A tyrosine on a helix of ClpS, the adaptor of the ATP-dependent Clp protease, is the landmark of this binding site: all three CDR loops of the starting nanobody touch it.

Target sequence: MRFHFEEDTEVLEQEEVDTGSGEQCELTVFNDDVNTFDHVIQTLIEVCRHSQEQAEQCTYIIHYKGKCAVKVGSFEELVPMRNAICDRGISAEVL

Starting nanobody: QVQLVESGGRLVQTGGSLRLSCAASGDTFSIFAVGWFRQAPGKEREFVAAITWRSGFTYYADSVAGRFTISRDNAKNTVALQMNSLKPEDTAIYYCAALADGYSRSAYTYWGQGTQVTVSS

Structure prediction before any mutation:
């Protein structure tokens, strides 16, 4: 079975009056060689509310593809999650 | 440390089937995923299939999807690759590989020694 966890490939910033309210952003986690697989998995479960299976799948993709979009939502929803992930030593961004 | 031993490689005819096995030993609780890779003469090693250890999600290279099935038996610490509808281009040394967490927050890939699969026309 094939999935797509890649971030949006288009530049989606709204340059006019849009503030990002209602706009869908992606919380993306990036690979590093410092963190164990188990640490990344537990972080995704605790912060992003992934099931064990989702976290394992995303962790596999992060390892082999370099990154994975782990959550979609508004900027306001995702920033606290990004910060929590980063506080645990894992590289993440809201894109 | 994780050690992997492959078995089951042999000569088969085109259209035939073969089942490879990979036995894991050592620190098997550190295993995140196990996969199969293959290397034909003069080519780079390529991904074939993988399975996550705990949840059993599977991944397949496009070239084998629908013909090969990866499975695991965590009670026996083994992973199997069922290969059906074999073609001459499946001829290769097949390697089992484990992605596992290391001692000091490192992750490692551990490799078996390989098992030869030859598909005759």
């Amino acid at each position: 079975m094939r999935f797509h966890f890649e971030e949006d490939t288009e530049v989606l910033e709204q340059e006019e009056v849009d503030t990002g309210s209602g706009e869908q952003c992606e919380l993306t986690v990036f690979n590093d060689d410092v963190n164990t697989f188990d640490h990344v998995i537990q972080t995704l479960i605790e912060v992003c509310r992934h099931s064990q299976e989702q976290a394992e799948q995303c962790t596999y993709i992060i390892h082999y593809k370099g990154k994975c979009a782990v959550k979609v939502g508004s900027f306001e929803e995702l920033v606290p999650m990004r910060n929590a992930i980063c506080d645990r030593g894992i590289s993440a961004e809201v894109l | 440390q994780v050690q992997l031993v492959e078995s089951g490689g042999r000569l088969v005819q085109t259209g035939g089937s073969l089942r490879l096995s990979c036995a894991a030993s050592g620190d098997t609780f550190s295993i995140f995923a196990v996969g199969w890779f293959r290397q034909a003469p003069g080519k780079e090693r390529e991904f074939v299939a993988a399975i996550t250890w705990r949840s059993g999600f599977t991944y397949y290279a496009d070239s084998v999807a629908g013909r090969f099935t990866i499975s695991r038996d965590n009670a026996k610490n083994t992973v199997a690759l069922q290969m059906n509808s074999l073609k001459p281009e499946d001829t290769a040394i097949y390697y089992c590989a484990a992605l596992a967490d290391g001692y000091s927050r490192s992750a490692y890939t551990y490799w078996g020694q390989g098992t030869q699969v030859t598909v005759s026309s």

That tyrosine is Y60, and the target surface around it includes hydrophobic F37 and I41 and acidic D38, E53 and E56. Numbering is sequential along each chain rather than by an antibody scheme, and every mutation is in the binder. The structures and effects on binding are a prediction model's guesses, presumably sensible but never measured.

## Trial 1: F32S

Binder F32, in CDR1, nestles among target F37, I41, E56, T59 and Y60. What does F32S do?

It brings a large predicted loss, and the nanobody can no longer be placed with confidence. Serine probably leaves empty the hydrophobic space that the ring fills. The starting nanobody remains the working design.

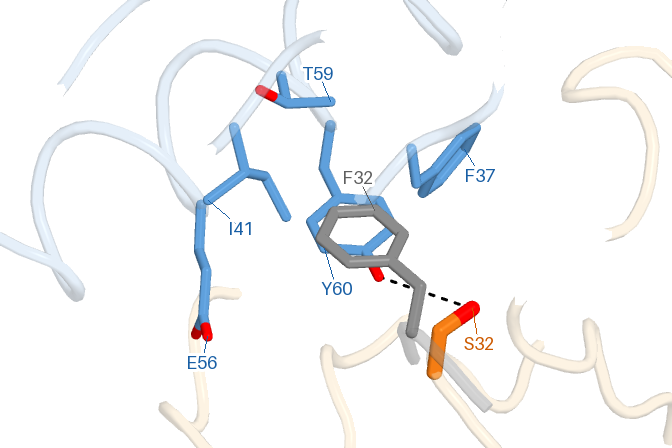
F32S, with the old side chain in gray, the new one in orange, and target F37, I41, E56, T59 and Y60 in blue. These views use one predicted model apiece and draw its polar contacts as dashes; the text goes by what most predictions agree on, which may be fewer bonds.

## Trial 2: T52H

In CDR2, T52 hydrogen-bonds to target E56. How does T52H fare?

It ranks far lower, with no reliable binding pose. Histidine can also form hydrogen bonds, but its rigid ring may be the wrong shape for this spot.

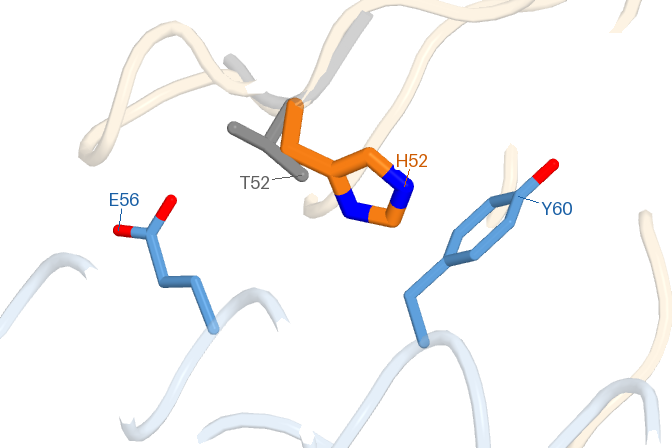
T52H laid onto the earlier pose, beside target E56 and Y60.

## Trial 3: A33L and L99Y

Binder A33 touches target Y60, while L99 in CDR3 rests against target F37, Y60 and H63. What follows from A33L with L99Y?

The modelled interaction gets weaker, and the pose becomes uncertain. Both side chains grow and may crowd target Y60, though their effects cannot be separated.

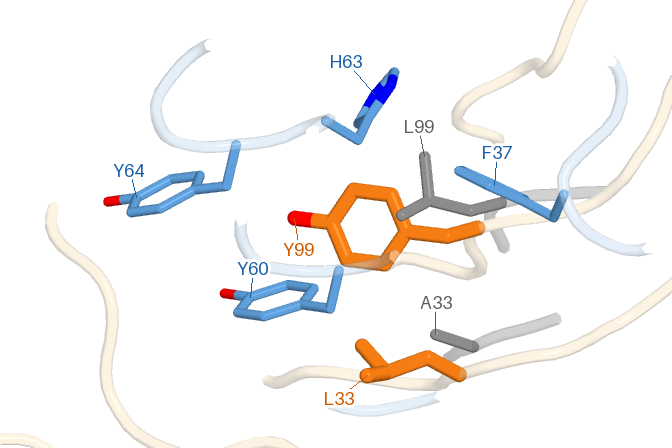
L99Y and A33L near target F37, Y60, H63 and Y64.

## Trial 4: F32I and Y59F

F32I replaces the ring lying between target F37, I41, E56, T59 and Y60, and Y59F removes the hydroxyl from a CDR2 ring touching target Y60. What is their joint effect?

The modelled interface deteriorates sharply, leaving no trustworthy pose. Branched isoleucine may be a poor substitute for a flat ring, but this pair alone cannot assign the blame.

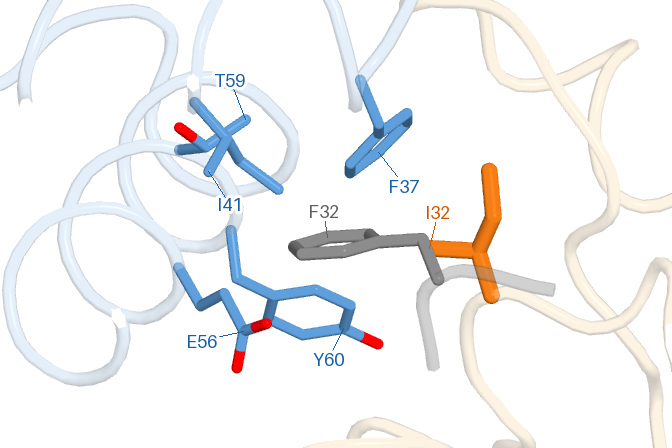
F32I among target F37, I41, E56, T59 and Y60.

## Trial 5: S55H, D101S and R105H

Binder S55 touches target E53 and hydrogen-bonds to E56. Binder D101 contacts target T36 and F37 and bonds to the backbone of F37 and D38, while binder R105 leans on T36. Where do S55H, D101S and R105H leave the design?

It ranks about the same, so the mutations are not kept. In a shifted pose, H55 still bonds to target E56, and S101 to target F37 and D38. H105 reaches target N31, D32, N35, F37, V40 and H63, and binder R54 gains a salt bridge to E56. These gains may be offset by losses, such as binder A107 leaving target F37.

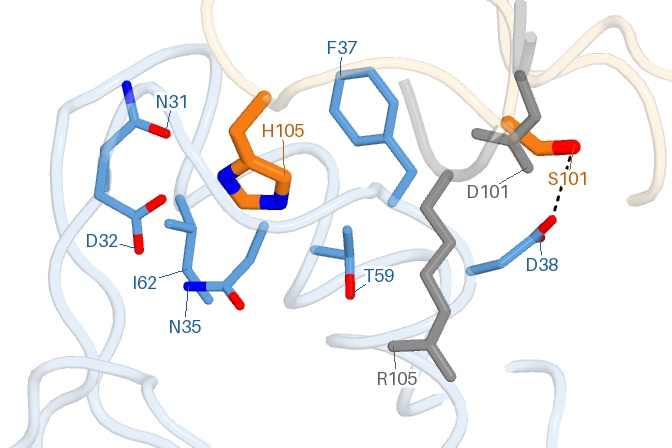
R105H and D101S near target N31, D32, N35, F37 and D38, with the old binder laid onto the new pose.

## Trial 6: Y59F

Binder Y59 lies against target Y60. What does Y59F do by itself?

It gives a predicted gain and enters the working design. F59 keeps target Y60 and adds F3 and Q57. Elsewhere, binder F47 meets target M1, and binder D62 forms a salt bridge with target R2. Without a hydroxyl that needs water or a bonding partner, the ring may settle more easily against the target. This also points to F32I as the problem in trial 4.

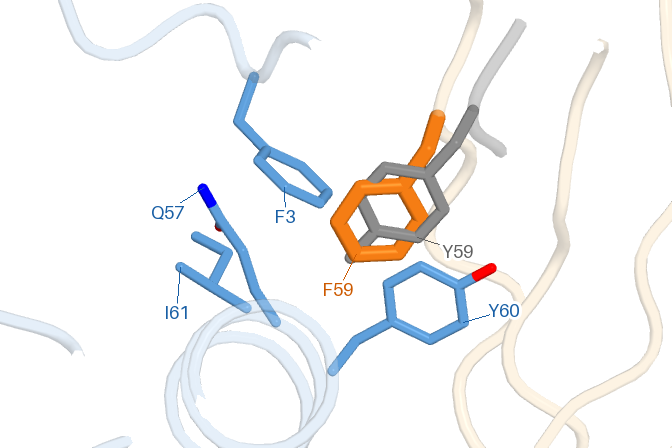
Y59F with target F3, Q57, Y60 and I61.

## Trial 7: F32Y, R54L and R105M

Binder F32 still sits in the hollow around target F37 and Y60, while R54 now touches target Q52 and R105 hydrogen-bonds to target N35. How do F32Y, R54L and R105M compare?

They are predicted to weaken binding greatly, and no dependable pose emerges. Burying a hydroxyl at position 32 could be costly, as could removing two positive charges near an acidic surface.

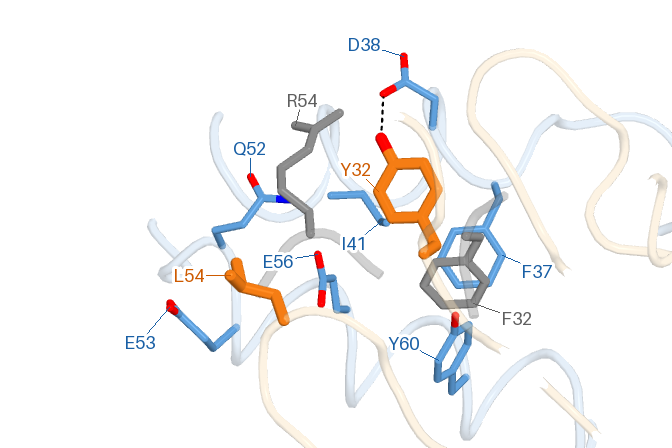
F32Y and R54L near target F37, I41, Q52, E56 and Y60.

## Trial 8: T52N, R54E and S55A

Binder T52 and S55 both hydrogen-bond to target E56, with S55 also touching target E53 and R54 touching target Q52. What comes of T52N, R54E and S55A?

The predicted loss is large, and the binder's placement is unclear. Alanine removes a bonding hydroxyl, and the new glutamate may be repelled by target E53 and E56.

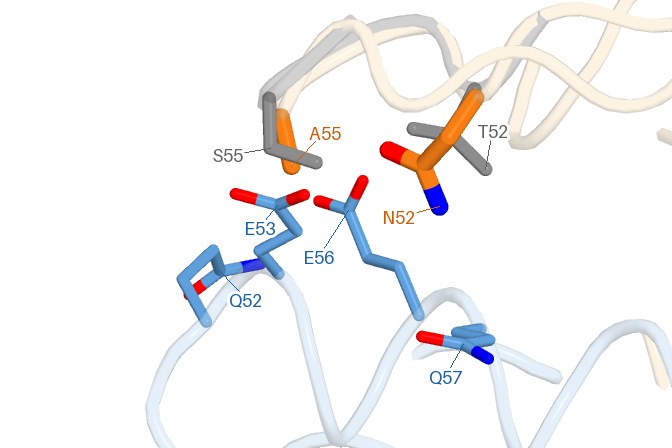
T52N and S55A laid onto the earlier pose, with target Q52, E53, E56 and Q57.

## Trial 9: S104I

S104, in CDR3, has no consistent contact with the target. What happens with S104I?

The design ranks lower. I104 contacts target N31, D32, F37 and V40, and its backbone bonds to N35 and H63. The pose moves, adding some contacts elsewhere but breaking the bond from binder T52 to target E56. Reaching the new patch may cost more in overall fit than it returns.

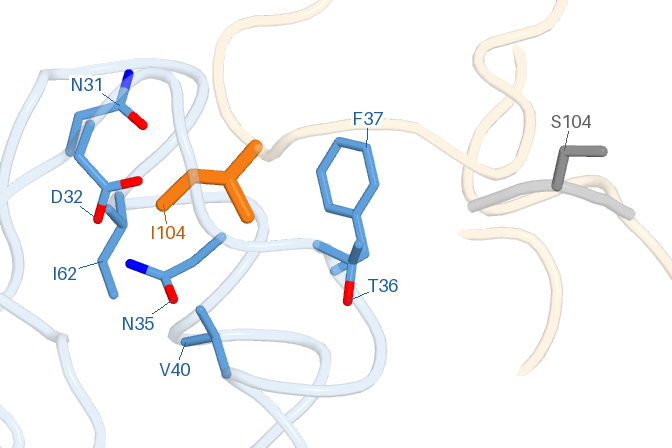
S104I near target N31, D32, N35, F37 and V40, with the old binder laid onto the new pose.

## Trial 10: S55L, G56A and R105Q

Binder S55 contacts target E53 and bonds to E56, binder G56 grazes that same E56, and R105 bonds to target N35. What do S55L, G56A and R105Q bring?

The modelled interaction gets much weaker, with no credible pose to inspect. Leucine may be too long, or the CDR2 turn may need glycine's flexibility, but neither idea is tested alone.

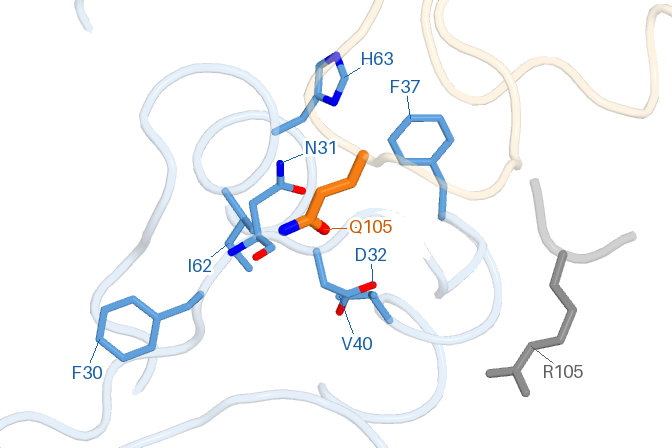
R105Q laid onto the earlier pose, near target N31, D32, F37 and H63.

## Trial 11: F57Y and R105S

Binder F57 rests on target E53 and Q57, and R105 bonds to target N35. How does the interface respond to F57Y with R105S?

The modelled interface deteriorates badly. The pose is too uncertain for contacts to explain why, so the added hydroxyl and the lost arginine both remain suspects.

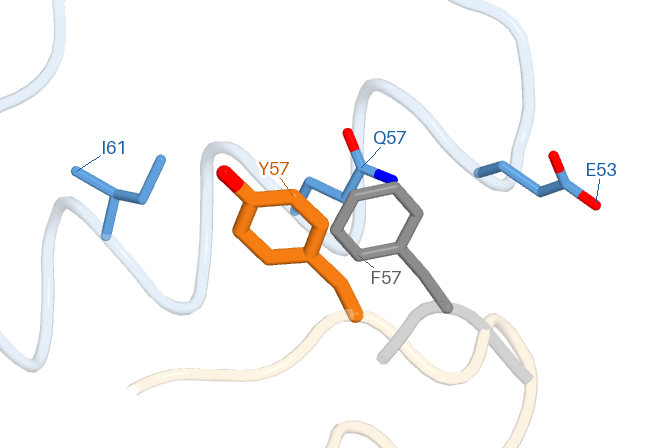
F57Y beside target E53, Q57 and I61.

## Trial 12: T52L, S55V and Y103K

Binder T52 and S55 hydrogen-bond to target E56, S55 also meets target E53, and binder Y103 has no lasting contact. What results from T52L, S55V and Y103K?

The trio is predicted to strengthen binding and is carried forward. L52 lies across target E56, Q57 and Y60, V55 covers target E53 and E56, and K103 finds no regular partner. Binder R54 trades target Q52 for a salt bridge with E56, while binder D62 loses its bridge to target R2. Nonpolar packing plus a charged partner for E56 plausibly outweighs the lost bonds, though no single mutation can claim the credit.

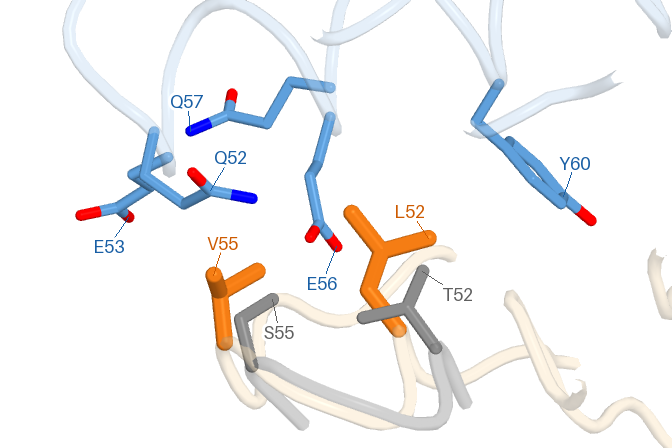
S55V and T52L with target Q52, E53, E56, Q57 and Y60.

## Trial 13: F57S and S104E

Binder F57 now contacts target F5, T9 and Q57, and S104 just brushes target T36. Where do F57S and S104E rank?

They rank higher, and both join the working design. S57 stays against target Q57 and hydrogen-bonds to it and to E53, while E104 makes no stable contact. A small hydrogen-bond donor probably suits this polar stretch of helix, although E104 could contribute indirectly.

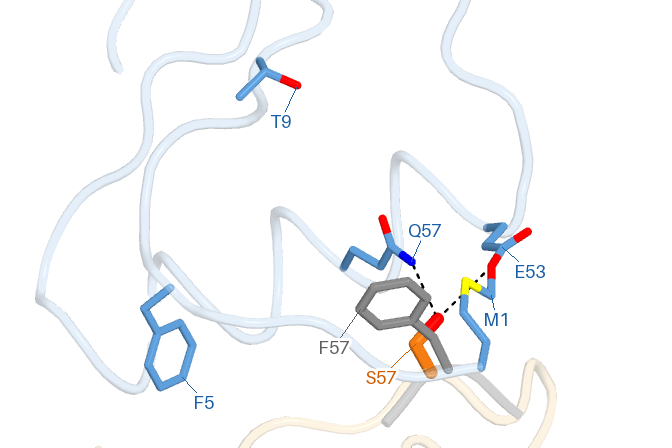
F57S with target M1, F5, T9, E53 and Q57.

## Trial 14: L52V and D101T

Binder L52 spans target E56, Q57 and Y60. Binder D101 touches target T36 and bonds to the backbone of F37 and D38, despite D38's like charge. What do L52V and D101T do?

They cause a large predicted loss, with no settled pose. Valine may not reach as far as leucine, and threonine may hold the target backbone less well than a carboxylate, outweighing any relief from repulsion.

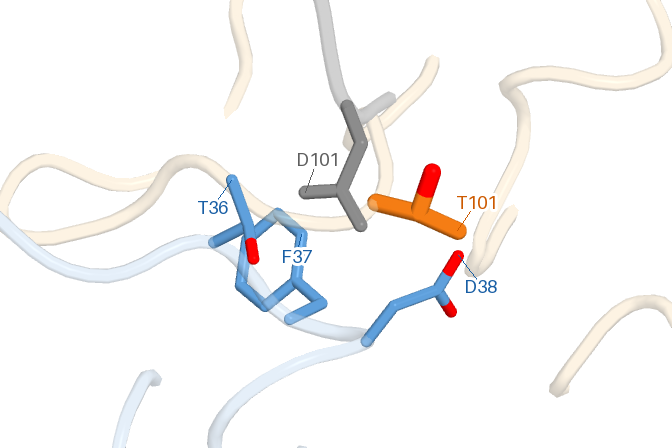
D101T laid onto the earlier pose, with target T36, F37 and D38.

## Trial 15: L52F and L99Y

Binder L52 and L99 share target Y60, the first also touching target E56 and Q57, the second F37 and H63. What if L52F and L99Y make both aromatic?

The design ranks far lower and cannot be positioned reliably. L99Y has now appeared in two losses, which hints at limited room near target Y60, but it has a companion mutation each time.

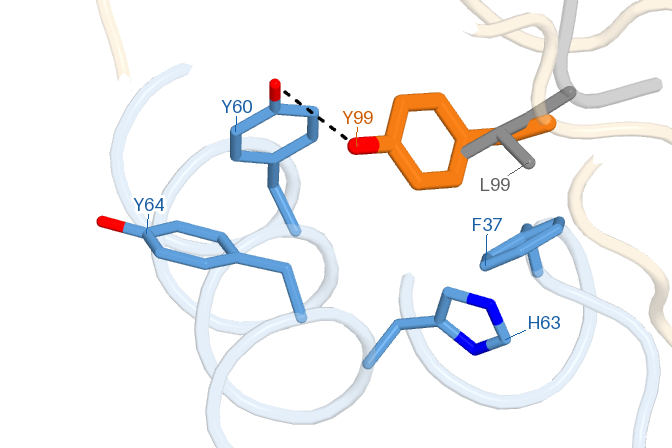
L99Y among target F37, Y60, H63 and Y64.

## Trial 16: L52M, A100V and D101S

Binder L52 covers target E56, Q57 and Y60, A100 skims target F37, and D101 bonds to the target backbone at F37 and D38. How do L52M, A100V and D101S fare?

Binding is predicted to weaken greatly, and the pose is in doubt. D101S was tolerated in trial 5, with other partners and a shifted pose, so the cause may be that changed context, methionine's flexibility or valine's added bulk.

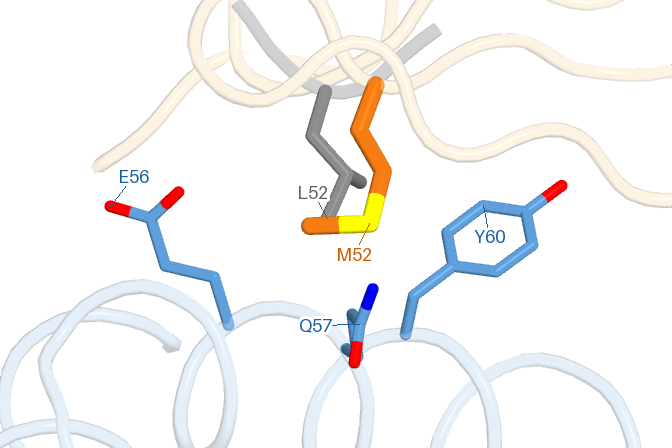
L52M against target E56, Q57 and Y60.

## Trial 17: R105N

Binder R105 hydrogen-bonds to target N35 and lies along T36. What difference does R105N make?

Predicted binding is essentially unchanged, and the working design keeps arginine. N105 only grazes target V34 and T36, while the binder's own F37 gains a contact with target Y64. The arginine's contacts therefore seem modest in value or easily offset.

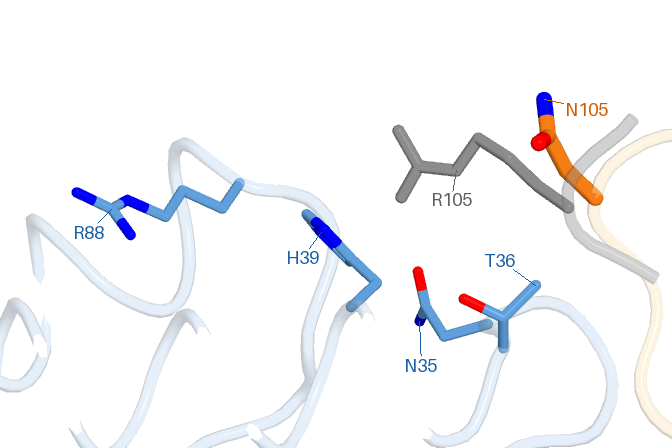
R105N near target N35, T36, H39 and R88.

## Trial 18: G56S, S57D and S106P

Binder G56 has no persistent contact, S57 bonds to target E53 and Q57, and S106 lightly touches target T36. What follows from G56S, S57D and S106P?

The modelled interaction gets far weaker. In a shifted pose, D57 sits against target E53 without serine's hydrogen bonds, P106 meets target N35 and T36, and S56 stays unengaged. Binder L52 also loses target Q57, and F59 loses target I61. Repulsion between D57 and target E53 is a likely contributor, though the other mutations may reshape the loops.

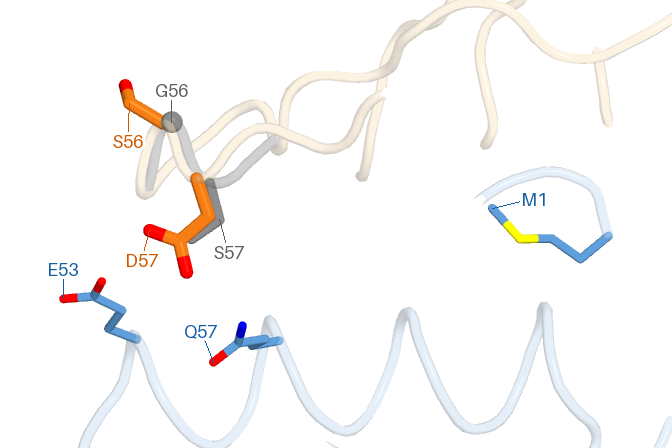
S57D and G56S with target M1, E53 and Q57.

## Trial 19: F32I

Binder F32 remains surrounded by target F37, I41, E56, T59 and Y60. What does F32I do alone?

It produces a large predicted loss and no convincing pose, supporting the suspicion from trial 4. Hydrophobicity is apparently not enough here without the ring's size and flat shape.

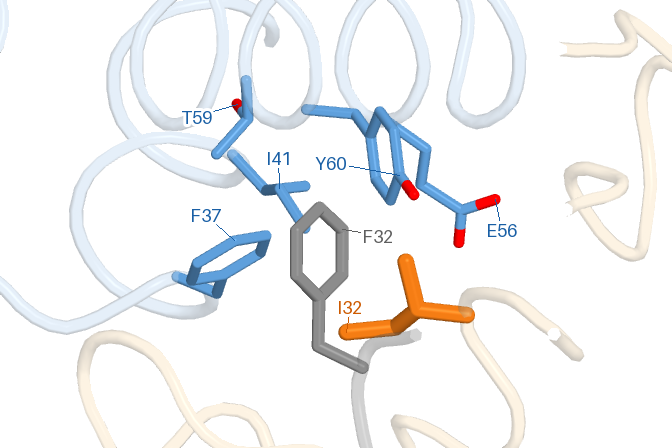
F32I with target F37, I41, E56, T59 and Y60.

## What the predictions favor

The best design comes from trial 13 and ranks far higher than the start. It carries T52L, S55V, F57S, Y59F, Y103K and S104E, and its interface is predicted with confidence.

Final sequence: QVQLVESGGRLVQTGGSLRLSCAASGDTFSIFAVGWFRQAPGKEREFVAAILWRVGSTFYADSVAGRFTISRDNAKNTVALQMNSLKPEDTAIYYCAALADGKERSAYTYWGQGTQVTVSS

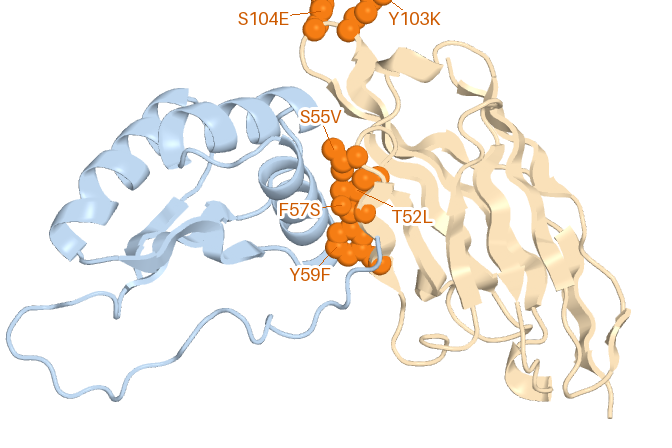
The whole final complex, with the target in pale blue, the binder in pale orange and side chains that differ from the start as orange spheres.

The predictions favor a closely fitted hydrophobic core around target F37 and Y60. Binder position 32 wants phenylalanine, and position 59 prefers phenylalanine to tyrosine. Binder A33, A50, L52, L99 and A107 complete this core, although the case for them rests on contacts and combined mutations.

Around the core, the predictions favor partners for the target's polar groups: binder R54 bridging to target D38 and E56, a small donor such as S57 for target E53 and Q57, and binder D101 holding the target backbone at F37 and D38. A compact valine fits binder position 55, while 105 tolerates asparagine.

The changes to avoid are loss of the ring at binder position 32, histidine at 52 and isoleucine at 104, whose extra contacts come with a displaced pose. With less certainty, the predictions also discourage added bulk at 33 and 99, and negative charge at 54 or 57, which face the target's acidic helix.